Q: The target is CsgH, a curli-like amyloid fiber formation chaperone from Agrobacterium.

Target sequence: MVPFFLNALFADGAIAQSSDIYLGTVTDERVTRCGILVNADDMIRIEPFLEGRKDLQGRVVLDLIKDSAAGKSQSRQASGFANGAAGKILASTGRPSDVTVVLTATDRSGKALCEMRRSMKFDAAPTKI

Starting minibinder: MEKLKEKITIKKLKISEKNLKEIEKESIEDLKKFLKEAYEEIIINIENALNAEITFDFEAKIKGKEVLKLRVEIKVEKV

Structure prediction before any mutation:
Amino acid sequence: MVPFFLNALFADGAIAQSSDIYLGTVTDERVTRCGILVNADDMIRIEPFLEGRKDLQGRVVLDLIKDSAAGKSQSRQASGFANGAAGKILASTGRPSDVTVVLTATDRSGKALCEMRRSMKFDAAPTKI
Amino acid sequence: MEKLKEKITIKKLKISEKNLKEIEKESIEDLKKFLKEAYEEIIINIENALNAEITFDFEAKIKGKEVLKLRVEIKVEKV
Repeated sequence: MVPFFLNALFADGAIAQSSDIYLGTVTDERVTRCGILVNADDMIRIEPFLEGRKDLQGRVVLDLIKDSAAGKSQSRQASGFANGAAGKILASTGRPSDVTVVLTATDRSGKALCEMRRSMKFDAAPTKI
Repeated sequence: MEKLKEKITIKKLKISEKNLKEIEKESIEDLKKFLKEAYEEIIINIENALNAEITFDFEAKIKGKEVLKLRVEIKVEKV
């Protein structure tokens, strides 16, 4: 059986080459795996992914929470998916930063499909020599 | 070429004039940097989105006092 996952191949085309994979908690048997792809170059780029049945429909929400001495930044990006098609979420934020990522995916009835909460620390981007 | 439709709405901007008047000149530069970084973050996330709804909440604090709170809501749709 070929895994159905169009989103991972197309959605990560911009960051696939050097991304780290962080797995979320799968909360439904229709999902095979889920999580985020993180690329930490001059900026932090975070892209959610969800692999599972082709007929799965629902919504993905990605929250980024960043705290600093100068203030607080929070973003929420949300997109729907259906019939193997999904919107694109590629969250970007600057560095250095302490970032908490919250990923939530639900089906159309509101049942949980994927959950993730992860805190990450990113140092300043390396100086190019 | 596919068309993308963007709708950007500023839903809330709150500025504490009292706390803003108490800001020292050096702290104003920290506020400017915070706002510049917020602007750049908004633009980059809009450019990367497709069929997505984005909400930003920014809260600037100087010496522990809230100076500015801003909410931006963005809808990016494929036309």

A: All structures and outcomes here are computed predictions, not measurements.

Q: Would Glu53Met with Phe56Met tighten or loosen the binder's grip on the target?

A: Loosen it greatly, by prediction. Both sit on the binder's second strand, where Glu53 pairs its backbone with target Ala78 and forms a salt bridge with target Arg59, while Phe56 rests against target Ser75. The variant cannot be placed reliably. Losing the charge, the ring or both could be responsible.

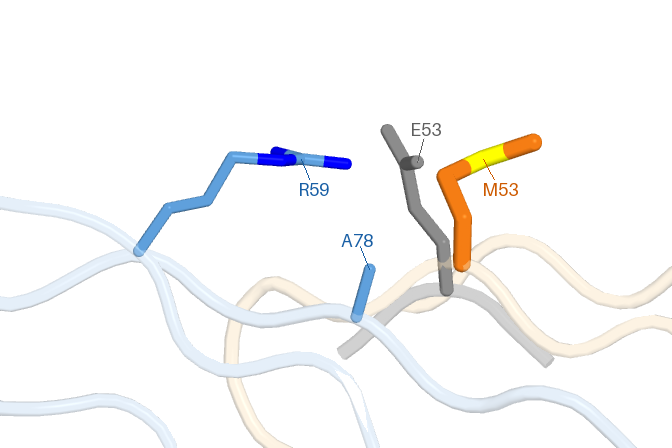
Glu53Met beside target Arg59 and Ala78, with the old side chain gray, the new one orange and target residues blue. Only one of the repeated predictions is pictured each time, with dashes for its possible hydrogen bonds; the text counts only contacts that most of the models share.

Q: Choose one label for Ile44Pro with Lys61Arg: beneficial, detrimental or neutral.

A: Detrimental, as modelled. In a binder loop, Arg61 keeps the backbone hydrogen bond to target Ala70 and adds a salt bridge to target Asp67. In the first helix, Ile44 touches target Met43, whereas Pro44 meets target Ser92. Proline may disturb the helix enough to outweigh the new bridge, though the two effects cannot be separated.

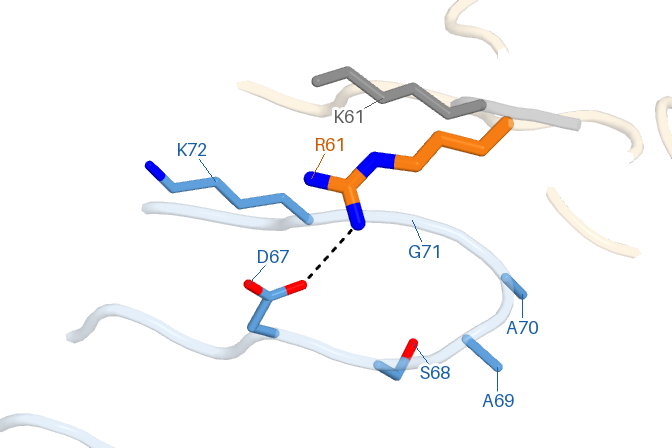
Lys61Arg with target residues Asp67 through Lys72.

Q: Does Thr55Glu improve affinity?

A: No, predicted affinity is steady. Either residue on this binder strand bonds to target Arg76 through the backbone, and glutamate gains no salt bridge. The starting design remains the parent sequence, the best so far and the basis for the next variant.

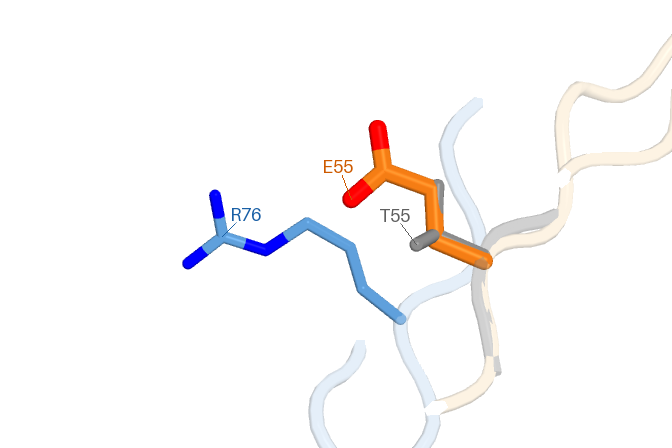
Thr55Glu beside target Arg76.

Q: Claim: the Glu59Ile variant and the parent sequence bind about equally. True or false?

A: False; the variant is predicted to bind better. The backbone bond to target Lys72 persists, and binder Lys61 now lies against target Gly71. Isoleucine favors strand geometry and may steady this end of the pairing. Glu59Ile is carried forward.

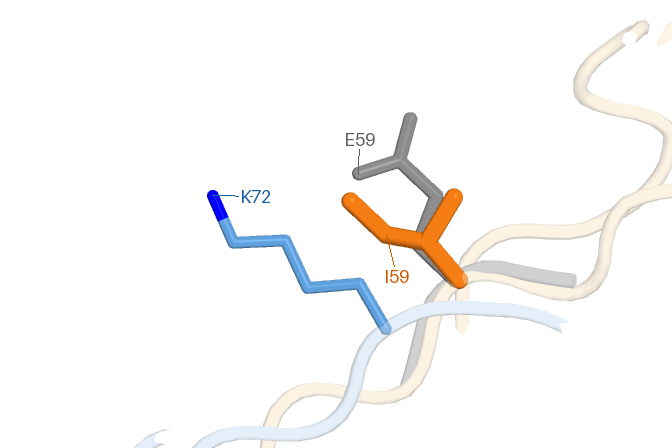
Glu59Ile beside target Lys72.

Q: Should Asp30Leu be considered a gain-of-binding variant?

A: No, it loses a great deal of predicted binding. Neither residue at this position in the first helix makes lasting contact with the target. Binder Lys61 loses its contact with target Gly71, but that hardly explains so large a drop.

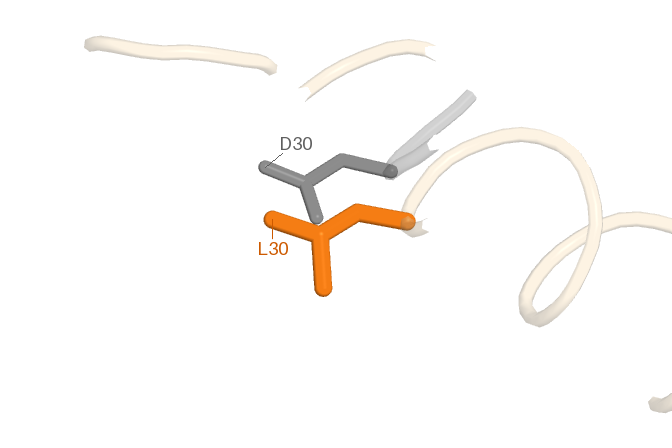
Asp30Leu, with no target residue near enough to be drawn.

Q: Would Asn48Asp with Ile59Tyr tighten or loosen the grip?

A: Loosen it sharply, in the model, leaving no dependable binding arrangement. In the parent sequence, Asn48 on the first helix touches target Leu90 and hydrogen-bonds to target Ser92, while Ile59 pairs with target Lys72. A charge beside leucine could be costly, as could a bulky ring on the strand, but neither substitution is isolated.

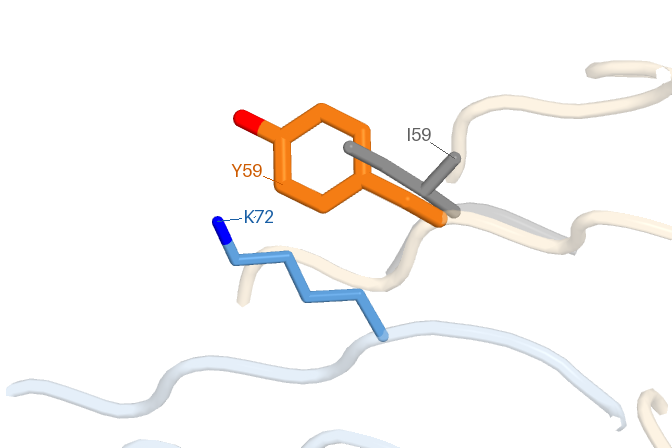
Ile59Tyr beside target Lys72, with the variant overlaid on the earlier design's pose.

Q: Is Asn48Val alone beneficial, detrimental or neutral?

A: Strongly detrimental, by prediction, with no trustworthy placement on the target. Valine cannot reproduce the side-chain hydrogen bond to target Ser92, and it suits helices poorly. The site by target Leu90 and Ser92 seems to need more than a nonpolar surface.

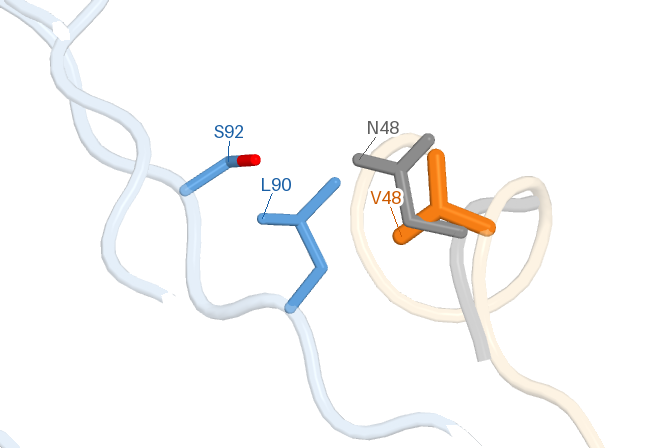
Asn48Val between target Leu90 and Ser92.

Q: Does Phe56His improve affinity?

A: No, computed affinity drops steeply. Histidine still rests on target Ser75 and adds a hydrogen bond to target Ser73, while binder Asn45 loses its packing against target Ser92. The new bond apparently cannot make up for losing phenylalanine's larger, nonpolar ring.

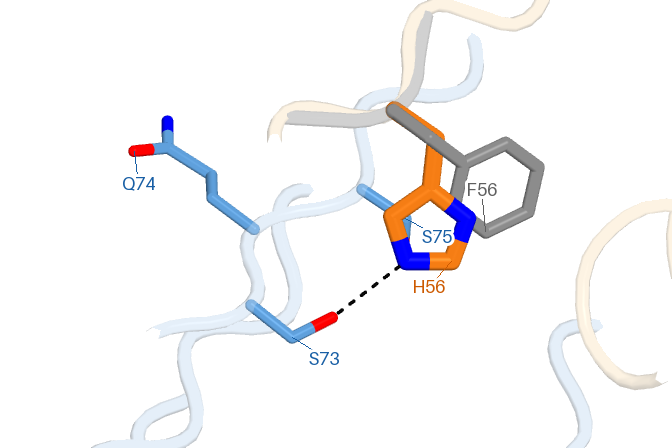
Phe56His with target Ser73, Gln74 and Ser75.

Q: Claim: the Thr55Leu variant and the parent sequence bind about equally. True or false?

A: True, they are expected to bind about equally. The backbone bond to target Arg76 stays, and binder Lys61 picks up a contact with target Lys72 without clear benefit. Position 55 seems to contribute mainly its backbone. Threonine stays.

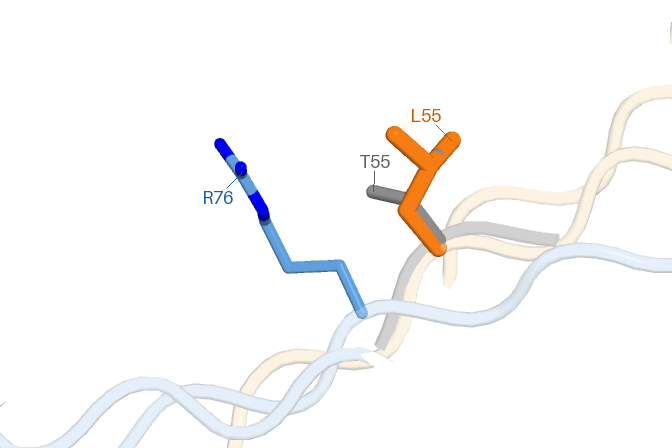
Thr55Leu beside target Arg76.

Q: Should Glu41Ser with Leu50Lys count as a gain of binding?

A: No, predicted binding falls heavily and the complex becomes uncertain. From the first helix, Glu41 forms a salt bridge with target Lys66 and a hydrogen bond with target Thr93. In a loop, Leu50 lies against target Lys88 and bonds to its backbone. Serine is too short and uncharged to replace glutamate, and lysine brings like charges together, so either could hurt.

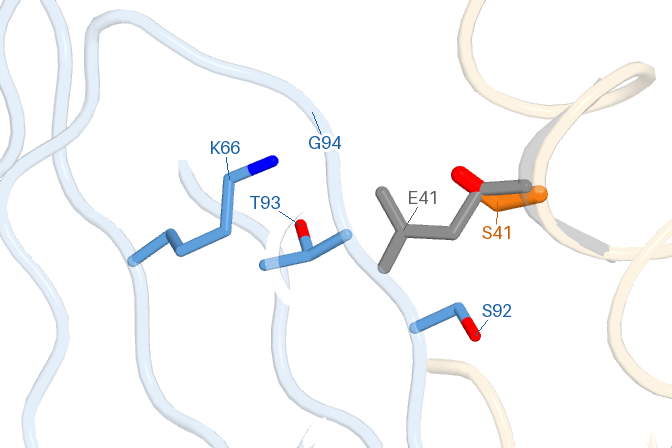
Glu41Ser near target Lys66, Ser92, Thr93 and Gly94, with the variant overlaid on the earlier design's pose.

Q: Would Glu53Ile with Thr55Ile tighten or loosen the grip?

A: Loosen it, according to the prediction. The backbone bonds to target Ala78 and Arg76 both survive, so the contacts do not explain the loss. Removing a negative charge near target Arg59 might matter, although the current parent sequence shows no steady salt bridge there.

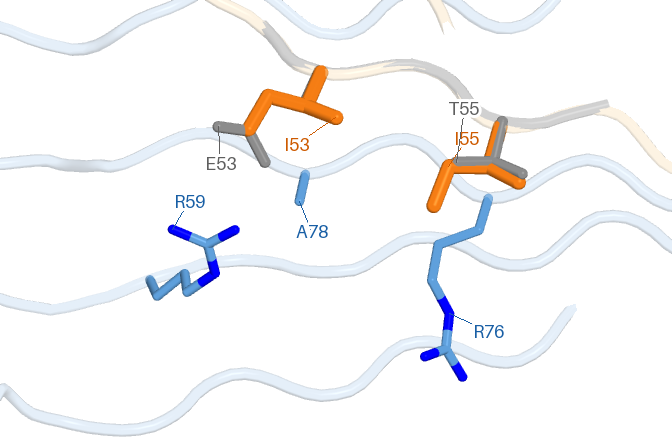
Glu53Ile and Thr55Ile with target Arg59, Arg76 and Ala78.

Q: Which label fits Ile54Tyr: beneficial, detrimental or neutral?

A: Highly detrimental, as computed. On the binder's second strand, Ile54 nestles against target Gln77, but with tyrosine no convincing complex emerges. The large ring and its hydroxyl probably do not fit the space.

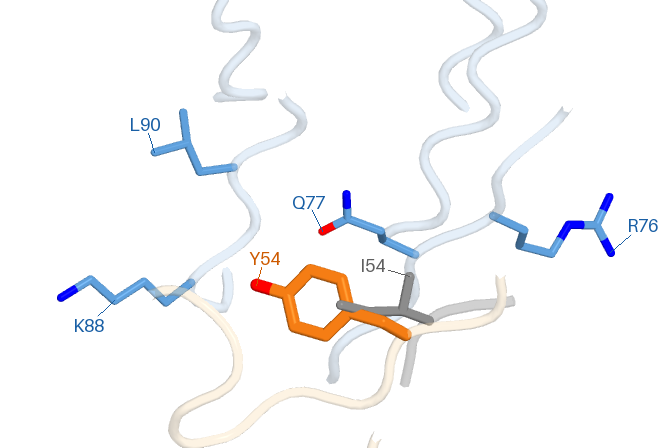
Ile54Tyr among target Arg76, Gln77, Lys88 and Leu90.

Q: Does Ala60Pro improve affinity?

A: Yes, predicted affinity improves. At the end of the second strand, either residue only grazes target Ala70 and Gly71. The gains lie nearby: binder Lys61 forms a salt bridge with target Asp67 and touches target Lys72, and binder Glu66 forms a salt bridge with that same Lys72. Proline may hold the following loop in a favorable shape. Ala60Pro joins the parent sequence.

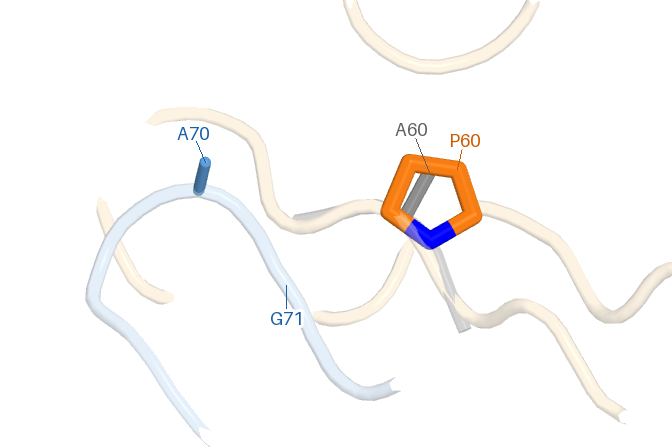
Ala60Pro beside target Ala70 and Gly71.

Q: Claim: the Glu53Asp variant and the parent sequence bind about equally. True or false?

A: True, as modelled. Aspartate preserves both the negative charge and the backbone bond to target Ala78, so the shorter side chain seems to cost little. Glutamate is kept.

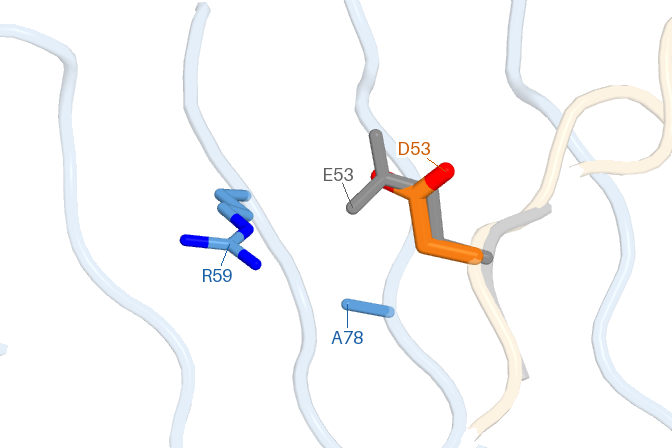
Glu53Asp with target Arg59 and Ala78.

Q: Should Asp57Asn be considered a gain-of-binding variant?

A: No, predicted binding is about the same. Both residues pair this binder strand with target Gln74 through the backbone, suggesting that the charge is dispensable. The parent sequence is unchanged.

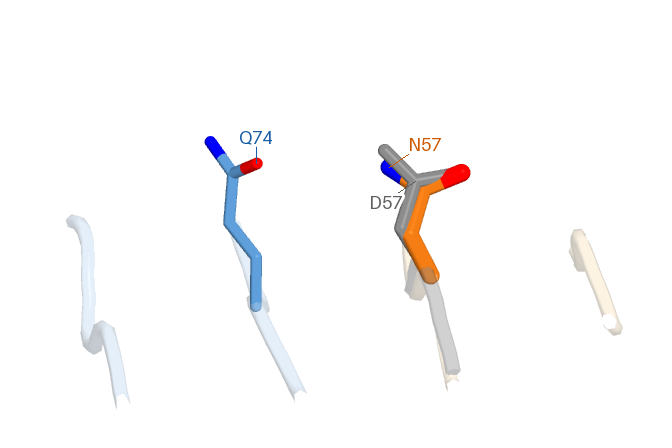
Asp57Asn beside target Gln74.

Q: Would Leu50Ile tighten or loosen the grip?

A: Likely neither, by prediction. Isoleucine keeps the packing and backbone bond with target Lys88, as suits a similar nonpolar side chain. Binder Glu53 regains its salt bridge to target Arg59, without a clear payoff. Leucine stays.

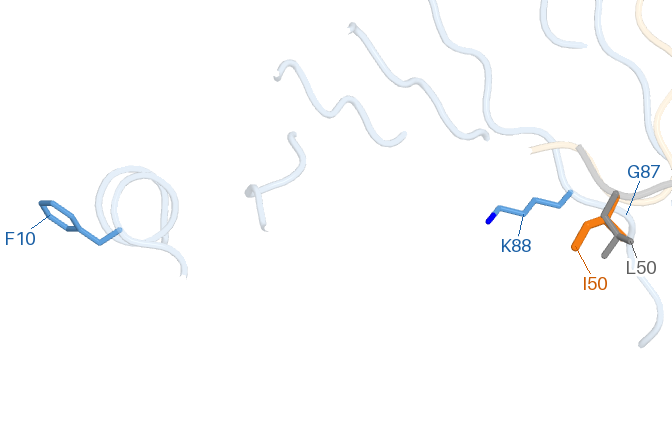
Leu50Ile with target Phe10, Gly87 and Lys88.

Q: Choose one label for Leu4Tyr with Ile54Leu: beneficial, detrimental or neutral.

A: Beneficial, in the model. Position 4, in a loop near the binder's start, has no lasting target contact before or after. Leu54 rests on target Gln77 as isoleucine does, and binder Ile44 loses a contact with target Ser92. Leucine may fit more comfortably, but the contacts reveal no clear cause and neither substitution can be credited alone. Both are carried forward.

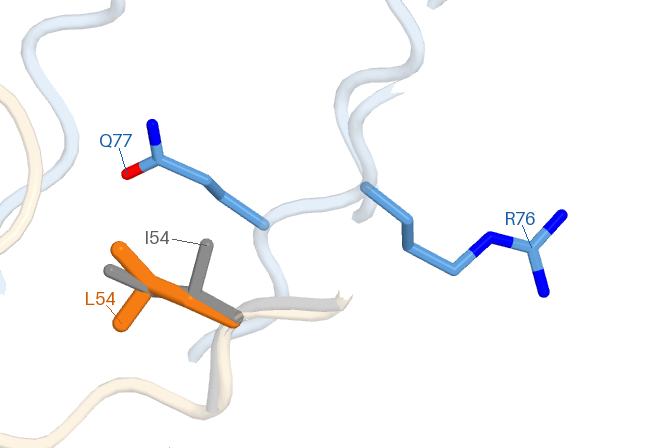
Ile54Leu beside target Arg76 and Gln77.

Q: In this parent sequence, does Phe56His improve affinity?

A: No, predicted affinity again drops steeply. Phe56 lies on target Ser75, whereas the histidine variant now has no reliable placement at all. This supports the inference that the site prefers a nonpolar ring.

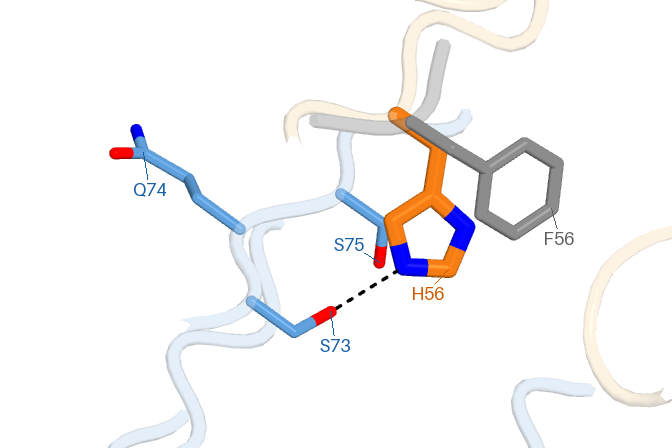
Phe56His with target Ser73, Gln74 and Ser75.

Q: Which design is best overall?

A: The one carrying Leu4Tyr, Ile54Leu, Glu59Ile and Ala60Pro. It is predicted to bind far better than the starting design, with a confidently modelled interface.

Its sequence: MEKYKEKITIKKLKISEKNLKEIEKESIEDLKKFLKEAYEEIIINIENALNAELTFDFIPKIKGKEVLKLRVEIKVEKV

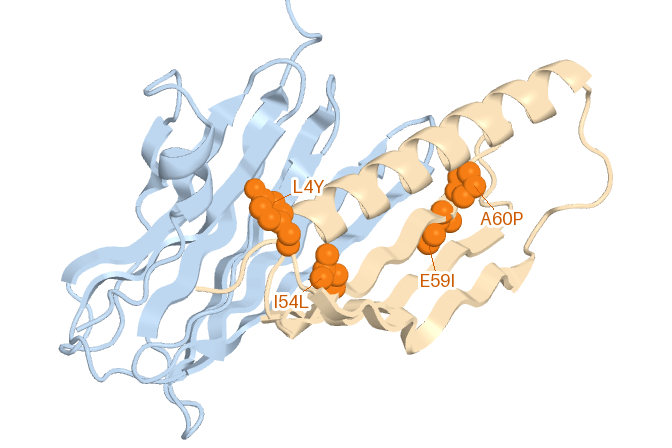
The final complex, with the target pale blue, the binder pale orange and side chains that differ from the start as orange spheres.

Q: What does this target want from a binder?

A: The predictions favor a strand paired backbone to backbone with target Lys72, Gln74, Arg76 and Ala78, through binder positions 59, 57, 55 and 53. Isoleucine is preferred to glutamate at 59, positions 55 and 57 tolerate the single substitutions tried, and either acidic residue serves at 53. Between them, the favored side chains are nonpolar: a medium aliphatic one at 54 against target Gln77, and phenylalanine at 56 against target Ser75. Proline at 60 appears to help binder Lys61 and Glu66 reach target Asp67 and Lys72.

On the helix, the models favor keeping Asn48 by target Leu90 and Ser92 and, less certainly, Glu41 by target Lys66 and Thr93. Leucine or isoleucine suits loop position 50 against target Lys88. Binder Phe34, Asn45 and Phe58 also contact the target, but no variant tests them.

The predictions argue against histidine at 56, tyrosine at 54, valine at 48 and leucine at 30, even though that last position has no steady target contact. Proline at 44, aspartate at 48, lysine at 50, tyrosine at 59 and nonpolar residues at 53 are also suspect, but each appears only alongside another substitution.